Target, cyclic nucleotide-binding domain-containing protein from Nitrososphaerota: MGEIGEVMHLARSGRLIVKLSSEARPGEILVDASGKRVGKIAELIGPVKAPYASVIPMTDRTAKLVGAKVFSAGMAKPARRQRR

Starting antibody Fv, numbered sequentially along each chain: VH: QVQLTESGPGLVAPSQSLSITCTVSGFELKGVVMHWVRQPPGKGLEWLVVIYTLGDTDYNSALKSRLSISKDNSKSQVFLKMNSLQTDDTAMYYCAREYEGLYWGQGTTLTVSS VL: DIELTQSPATLSVTPGDSVSLSCRASQSIIRALHWYQQKSHESPRLLIKYSDELDSGIPSRFSGSGSGTDFTLSINSVETEDFGMYFCQQSMVMEATFGGGTKLEIK

Folding the sequences together gives this model.
């Protein structure tokens, strides 16, 4: 389980904005340090050198998530087959 | 008090469609993740679908072509539709609220029979 | 898919016995493992969340442990109301999977 980044703030849309420190993909499930769900990456945003993720939250109690480090748990759906 | 109550048609003929409604109370639907899970008689649990807090969805990949989920936050209702029913779709259907684990409704029985 | 294998399939005990139920994941799920009790003709009831966190209102004779791939539900001094089915469920990915269950029955 690798660190993906840090929750910076809640956007007006209700999405969490995560500053990325590692490569991430839409559909990845993010968890906190204890493995509890934070959200699903919806899209990547921002400049290439300073990317962010827009994250669909798993709860409306998002204020306490600001400043939290987030980790990759895997894709929202498991990969069916290895791709080449 | 948190409550989830499923309601549906009970008995449906093969090839027809299922529509079931989960009505919730004791929490605001817009802020939670909701699931549908089914259990054939005497068998294990099979996850069907999730609707996220903001309306995004993910489906059981084997059933995706036949399933849809939606919700109406103002009515505190989540809706499941399943098309092209067959007899092996006979099961108890549950909605469940995710709050670190799953909290289940009472379930509603669907029987698919000629 | 993340497969969960529960063992034993059936556990026959006398009230007062202490028991452990096993759930093994096909890959690491860290602590994203939850336990449910299902009595005959009832909905599943959440017992343990995130491997070892007892849900509110669940008796303290229930406890959970494990991380990674091997998880255990323990019942200290089984009571007559504890007989029924027990399922584990992973939340590592959104497509939840459930174990096949362990039936706890009176000897």
């Amino acid at each position: 389980m690798g660190e993906i980044g840090e929750v910076m703030h809640l956007a007006r849309s209700g999405r969490l904005i995560v500053k990325l420190s590692s490569e991430a993909r839409p559909g990845e499930i993010l968890v906190d340090a204890s493995g509890k769900r934070v959200g699903k990456i919806a899209e990547l945003i921002g400049p290439v050198k300073a990317p962010y993720a827009s994250v669909i939250p798993m709860t409306d109690r998002t204020a306490k998530l600001v400043g939290a480090k987030v980790f990759s748990a895997g894709m929202a759906k498991p990969a069916r087959r290895q791709r080449r | 008090q948190v409550q989830l109550t499923e309601s549906g048609p009970g008995l449906v003929a093969p090839s027809q469609s299922l529509s079931i409604t989960c009505t919730v109370s004791g929490f605001e639907l817009k802020g939670v993740v909701m699931h549908w899970v089914r259990q054939p008689p005497g068998k294990g649990l099979e996850w069907l679908v999730v609707i996220y807090t903001l309306g995004d969805t993910d489906y059981n990949s084997a059933l995706k072509s036949r399933l849809s989920i939606s919700k109406d936050n103002s009515k505190s209702q989540v809706f499941l539709k399943m098309n092209s029913l067959q007899t092996d779709d006979t099961a108890m259907y549950y909605c469940a609220r995710e709050y670190e684990g799953l909290y289940w409704g009472q379930g509603t029985t669907l029987t698919v029979s000629s | 898919d993340i497969e969960l294998t529960q063992s034993p399939a059936t556990l026959s005990v006398t009230p007062g016995d202490s028991v452990s139920l096993s759930c093994r994941a096909s890959q690491s799920i860290i602590r994203a493992l939850h336990w449910y009790q299902q009595k005959s003709h009832e909905s599943p009831r959440l017992l343990i969340k995130y491997s070892d966190e007892l849900d509110s209102g669940i008796p303290s004779r229930f406890s959970g442990s494990g991380s990674g791939t091997d998880f255990t539900l323990s019942i200290n001094s089984v009571e007559t109301e504890d007989f029924g089915m027990y399922f584990c469920q992973q939340s590592m990915v959104m497509e939840a999977t459930f174990g096949g269950g362990t039936k706890l029955e009176i000897k």

All structures and binding effects were computed rather than measured, and could be wrong.

## Candidate 1

The predicted effect of heavy Y52A with light R31E, judged against the starting sequence, was reduced binding. In CDR-H2, the tyrosine had rested against target K40, I56 and M58, whereas alanine reached only M58. Light E31 gained a backbone hydrogen bond with target S34, but the pose shifted and heavy D58 lost its salt bridge to target K40.

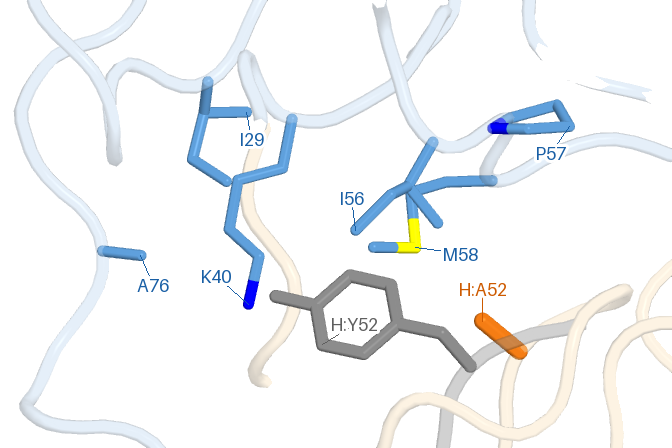
Heavy Y52A near target K40, I56 and M58, with the old side chain gray, the new one orange and target residues blue. Throughout, dashed lines are the polar contacts of just the one model drawn; the text goes by what most predictions agree on, which may be fewer bonds.

## Candidate 2

With heavy Y52D and E98D, the binder was predicted to hold the target much as the parent sequence did. Heavy D52 only grazed target I56, while heavy D98 in CDR-H3 kept the salt bridge to target R37. The pose moved, adding salt bridges from heavy R97 to target D60 and heavy E100 to target R61, which may have offset the missing ring.

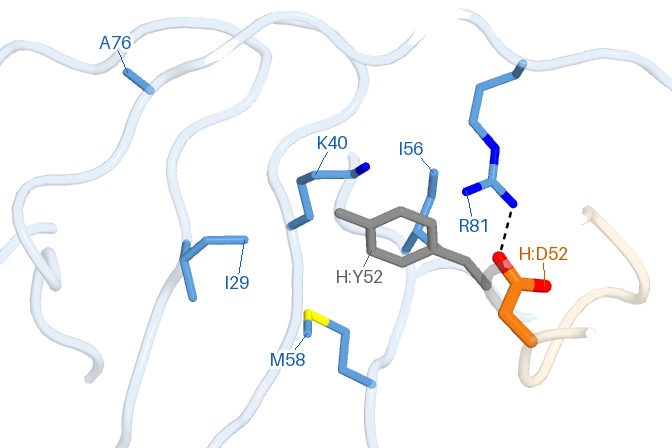
Heavy Y52D beside target K40, I56 and M58.

## Candidate 3

When heavy D58R and light Y50N were made, expected binding was comparable to that of the parent sequence. Arginine gave up the salt bridge to target K40 but hydrogen-bonded to the backbone of target K77 in a shifted pose. Light N50 in CDR-L2 still touched target K36, without tyrosine's hydrogen bond to the target R37 backbone. Gains and losses apparently balanced.

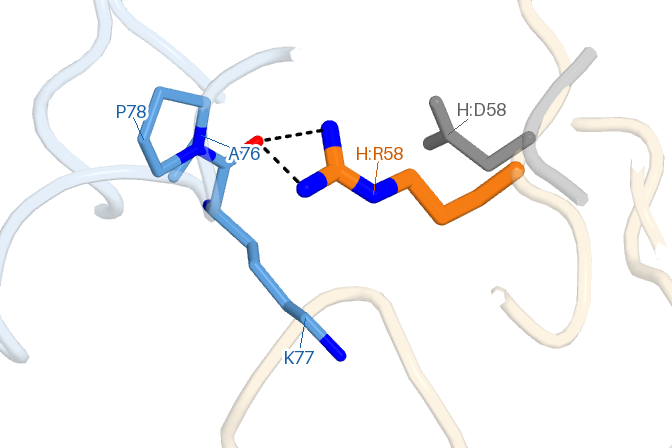
Heavy D58R near target A76, K77 and P78, with the old binder laid onto the new pose.

## Candidate 4

Heavy Y52T and T57E pushed predicted binding downward. Like alanine, threonine at heavy 52 retained only target M58. Heavy T57 had brushed target K40, but glutamate found no steady partner despite its complementary charge. The pose shifted, and neither mutation supplied a replacement for the lost aromatic packing.

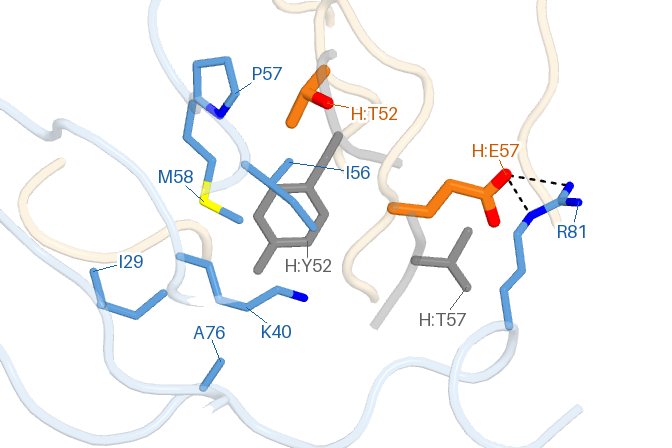
Heavy Y52T and T57E with target K40, I56 and M58.

## Candidate 5

For heavy L54D with Y59H, the computed effect was a reduction in binding. The CDR-H2 leucine had nestled against target G14, R15 and P57. In a shifted pose, aspartate formed a salt bridge with target R15 and touched I56, while heavy 59 traded a glancing contact with target K77 for one with R80. The new charge pair may have been a poor substitute for leucine's nonpolar fit.

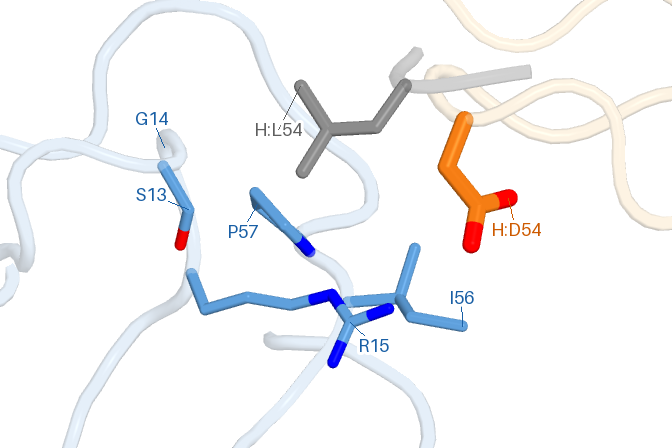
Heavy L54D near target G14, R15, I56 and P57.

## Candidate 6

The binder carrying heavy L54F and D58V was predicted to bind more loosely than the parent sequence. Phenylalanine lay against target I56 and P57 but left G14 and R15 as the pose moved. Valine could not maintain the salt bridge to target K40 and hardly reached K77. Either loss could have contributed, but hydrophobicity alone did not reproduce leucine's contacts.

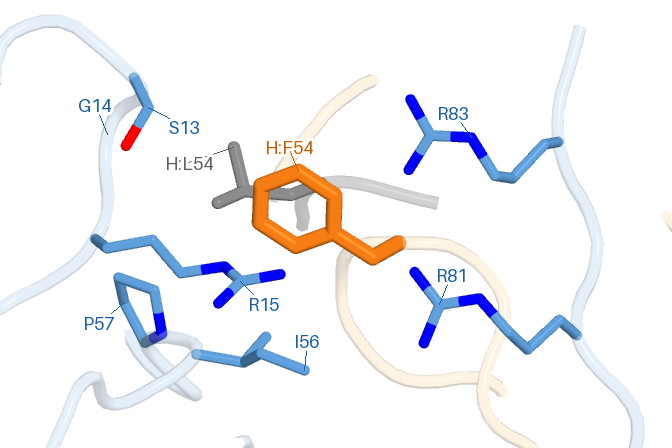
Heavy L54F among target G14, R15, I56 and P57.

## Candidate 7

Once light S91D and V93P were made, binding was expected to be better. In CDR-L3, aspartate kept serine's backbone hydrogen bond to target R37 and added a salt bridge, placing a second acid beside an arginine already paired with heavy E98. Proline lost valine's contacts with target R37 and P78, though it may have stiffened the loop. The pose shifted, bringing heavy V33 to target T59 and taking heavy Y52 off target K40. Both mutations entered the parent sequence.

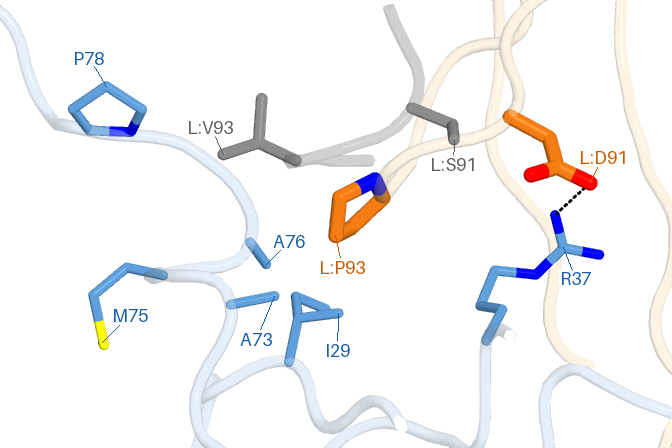
Light S91D and V93P near target I29, R37, A73 and P78.

## Candidate 8

Heavy D56L with light D91N left predicted binding essentially unchanged. Leucine in CDR-H2 extended aspartate's contact with target I56 to include K40, while asparagine lost both the salt bridge and the backbone hydrogen bond to target R37. A packing gain may have cancelled an electrostatic loss, although both mutations could simply have mattered little.

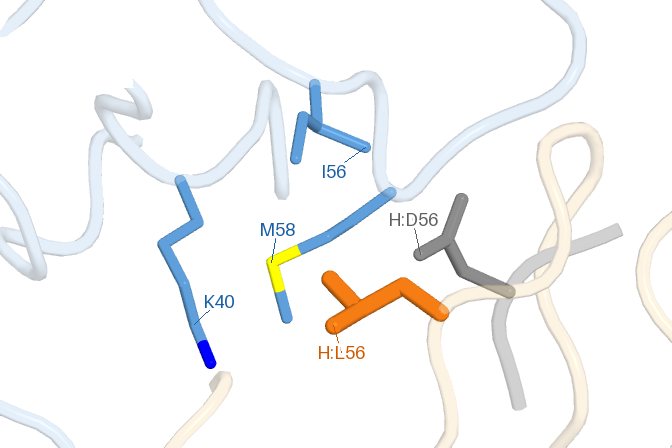
Heavy D56L beside target K40, I56 and M58.

## Candidate 9

The modelled effect of heavy E100D and light I30V, relative to the parent sequence, was neutral. In CDR-H3, glutamate had bridged target K36 and R61, and the shorter aspartate held only R61. In CDR-L1, valine kept target G35 and exchanged M1 for S34. Modest shortening seemed tolerable when each side chain kept its chemical character.

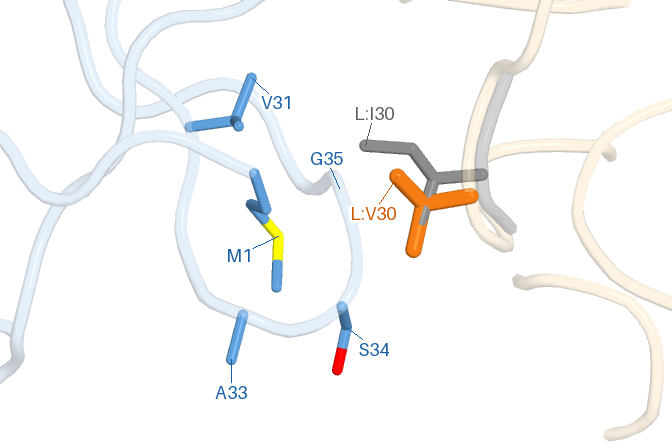
Light I30V near target M1, S34 and G35.

## Candidate 10

With heavy Y52R and T53E, the binder was predicted to hold the target far more loosely. Arginine still touched target M58, glutamate contacted target P57 where threonine had met D60, and heavy D56 lost target I56. Placing charges against this largely nonpolar stretch may have carried a desolvation cost, since neither formed a salt bridge with the target.

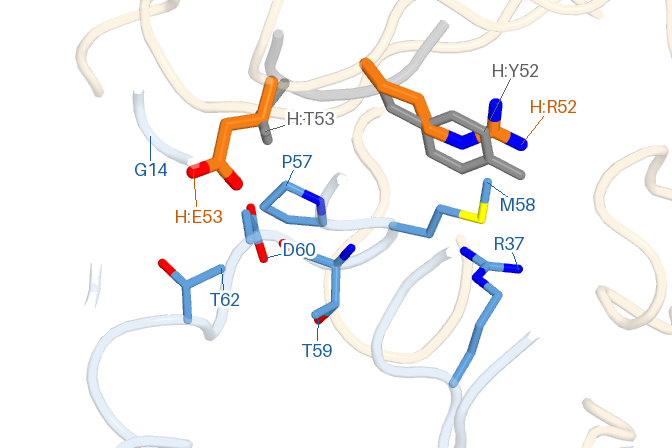
Heavy Y52R and T53E near target P57, M58 and D60.

## Candidate 11

When heavy Y52F and E100Y were introduced, expected binding was poorer. Phenylalanine preserved the contact with target M58. Tyrosine at heavy 100 lay along target K36 and R61 but gave up the salt bridges to both. Since aspartate had been tolerated there, losing the charge was a plausible cause, though the missing hydroxyl at heavy 52 could also have mattered.

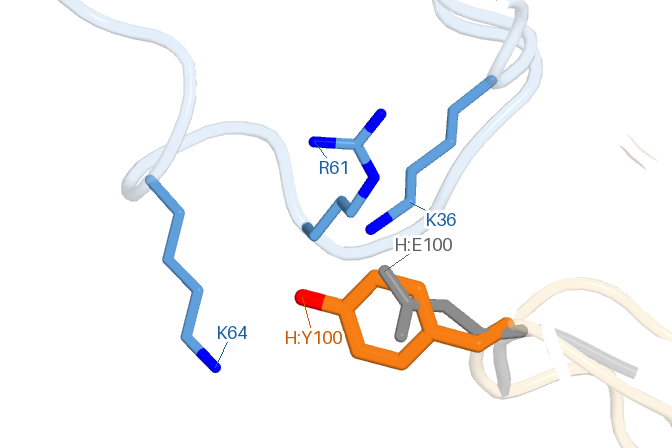
Heavy E100Y with target K36, R61 and K64.

## Candidate 12

Heavy D56M and D58E moved predicted binding upward. Aspartate at heavy 56 had touched only target I56, whereas flexible methionine spread across K40, I56 and M58, a surface suited to a nonpolar side chain. At heavy 58, the longer glutamate turned a marginal contact with target K40 into a salt bridge. Their separate contributions were unresolved, and both joined the parent sequence.

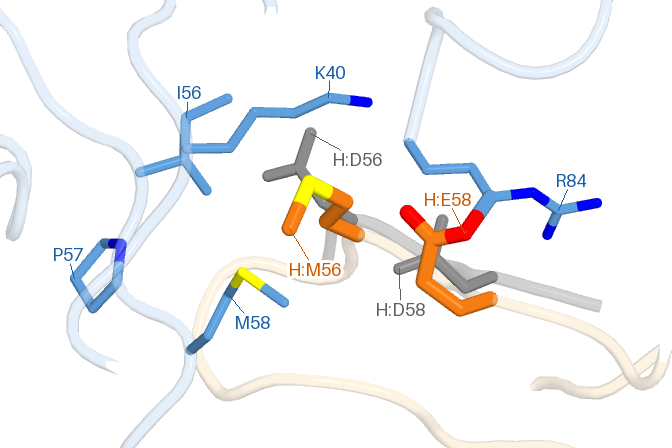
Heavy D56M and D58E beside target K40, I56 and M58.

## Candidate 13

Judged against the parent sequence, heavy L54E with E58D caused a large predicted reduction in binding. Glutamate at heavy 54 lost leucine's contact with target G14 and scarcely met P57. Shortening heavy 58 removed the salt bridge to target K40, and heavy Y52 also lost a hydrogen bond to target R37. As in candidate 5, an acid appeared ill suited to the leucine site.

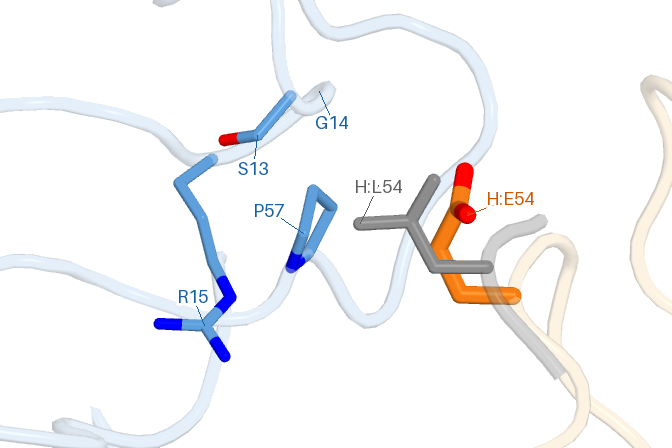
Heavy L54E near target G14, R15 and P57.

## Candidate 14

The binder with heavy E58N and light P93G was predicted to bind about as tightly as the parent sequence. Asparagine lost the salt bridge to target K40 and made no lasting contact, while glycine, like proline, only skimmed target R37. New contacts from light R31 and A32 to target S34 and G35 may have compensated. Neither the bridge nor proline's rigidity looked essential, which pointed toward heavy L54E as the larger problem in candidate 13.

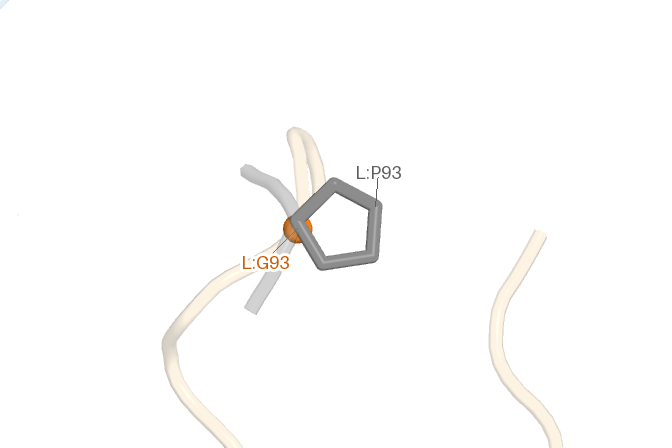
Light P93G, with no target residue close enough to be drawn.

## Candidate 15

Once heavy G31T and L54G were made, binding was expected to be far poorer. Threonine in CDR-H1 stayed at the fringe of target D60, as glycine had. Removing the side chain at heavy 54 abolished its contacts with target G14 and P57. That lost packing was the likelier cause, consistent with every other replacement of this leucine.

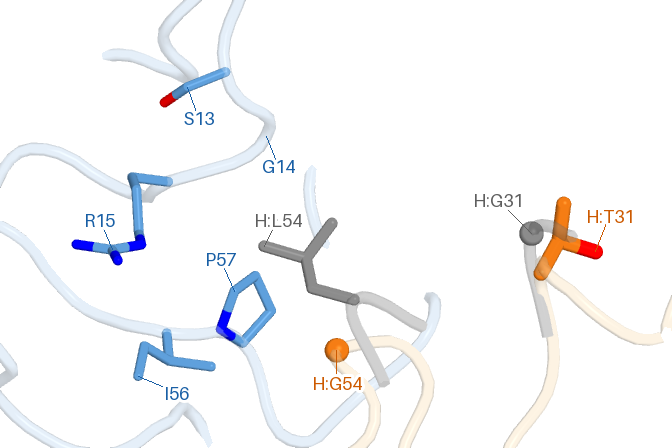
Heavy G31T and L54G with target G14, R15 and P57.

## Candidate 16

Heavy Y99S and light M92Y raised predicted binding. In CDR-H3, tyrosine had leaned on and hydrogen-bonded to target R61, while the compact serine hydrogen-bonded to both D60 and R61. In CDR-L3, the new ring kept methionine's contacts with target V31 and G35 and exchanged M1 for A73, covering a nonpolar patch. Either change could have outweighed the loss of light D91's backbone hydrogen bond to target R37 and the approach of light K49 to the like-charged target R61. Both were carried into the parent sequence.

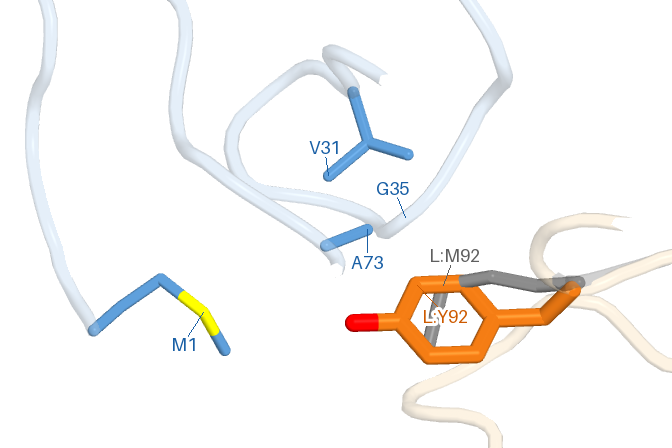
Light M92Y among target M1, V31, G35 and A73.

## Candidate 17

The computed effect of heavy V33T with light Y50W was weaker binding than in the parent sequence. Threonine in CDR-H1 lost valine's contact with target T59, while tryptophan kept target K36 and added G35. Hydrogen bonds also disappeared between heavy Y52 and target R37, and between heavy S99 and target D60 and R61. The extra bulk or the new polarity may have disturbed that network.

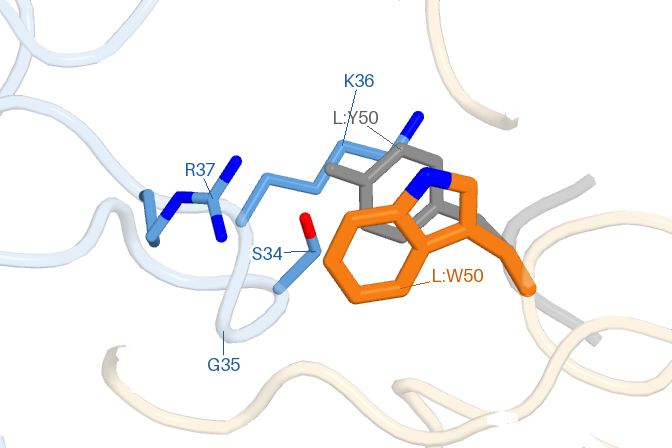
Light Y50W beside target G35, K36 and R37.

## The resulting design

Candidate 16 was the best overall, with far better predicted binding than the start and a confidently modelled interface. It carried heavy D56M, D58E and Y99S, and light S91D, M92Y and V93P.

Final sequence: VH: QVQLTESGPGLVAPSQSLSITCTVSGFELKGVVMHWVRQPPGKGLEWLVVIYTLGMTEYNSALKSRLSISKDNSKSQVFLKMNSLQTDDTAMYYCARESEGLYWGQGTTLTVSS VL: DIELTQSPATLSVTPGDSVSLSCRASQSIIRALHWYQQKSHESPRLLIKYSDELDSGIPSRFSGSGSGTDFTLSINSVETEDFGMYFCQQDYPMEATFGGGTKLEIK

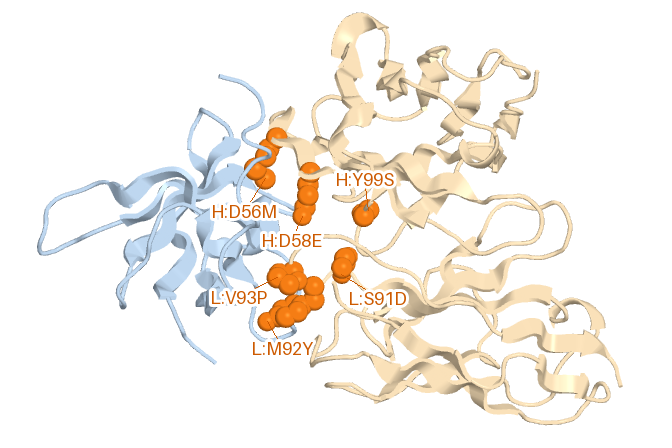
The final complex, with the target pale blue, the binder pale orange and side chains that differ from the start as orange spheres.

## What the predictions favored

The predictions favored nonpolar coverage beside a set of charge pairs, although mutations were always tested two at a time, leaving individual credit an inference. The clearest preference was for leucine at heavy 54, against target G14, R15 and P57. Methionine suited heavy 56, over target K40, I56 and M58. Tyrosine remained the safest choice at heavy 52, touching target M58 and hydrogen-bonding to R37, though one aspartate candidate held level. Light Y92, P93 and M94 covered the patch formed by target I29, V31, A73 and A76.

The basic target residues favored acidic partners: heavy E98 and light D91 for R37, heavy E100 for K36 and R61, and light E53 for K36. A small hydrogen-bonding residue suited heavy 99, beside target D60 and R61. Heavy 58 was more permissive, and its bridge to target K40 was absent from the final model.

The predictions argued against acids, glycine or phenylalanine at heavy 54, the R52 and E53 pair in the heavy chain, and losing the charge at heavy 100. They also favored keeping heavy V33 and light Y50 over the threonine and tryptophan combination.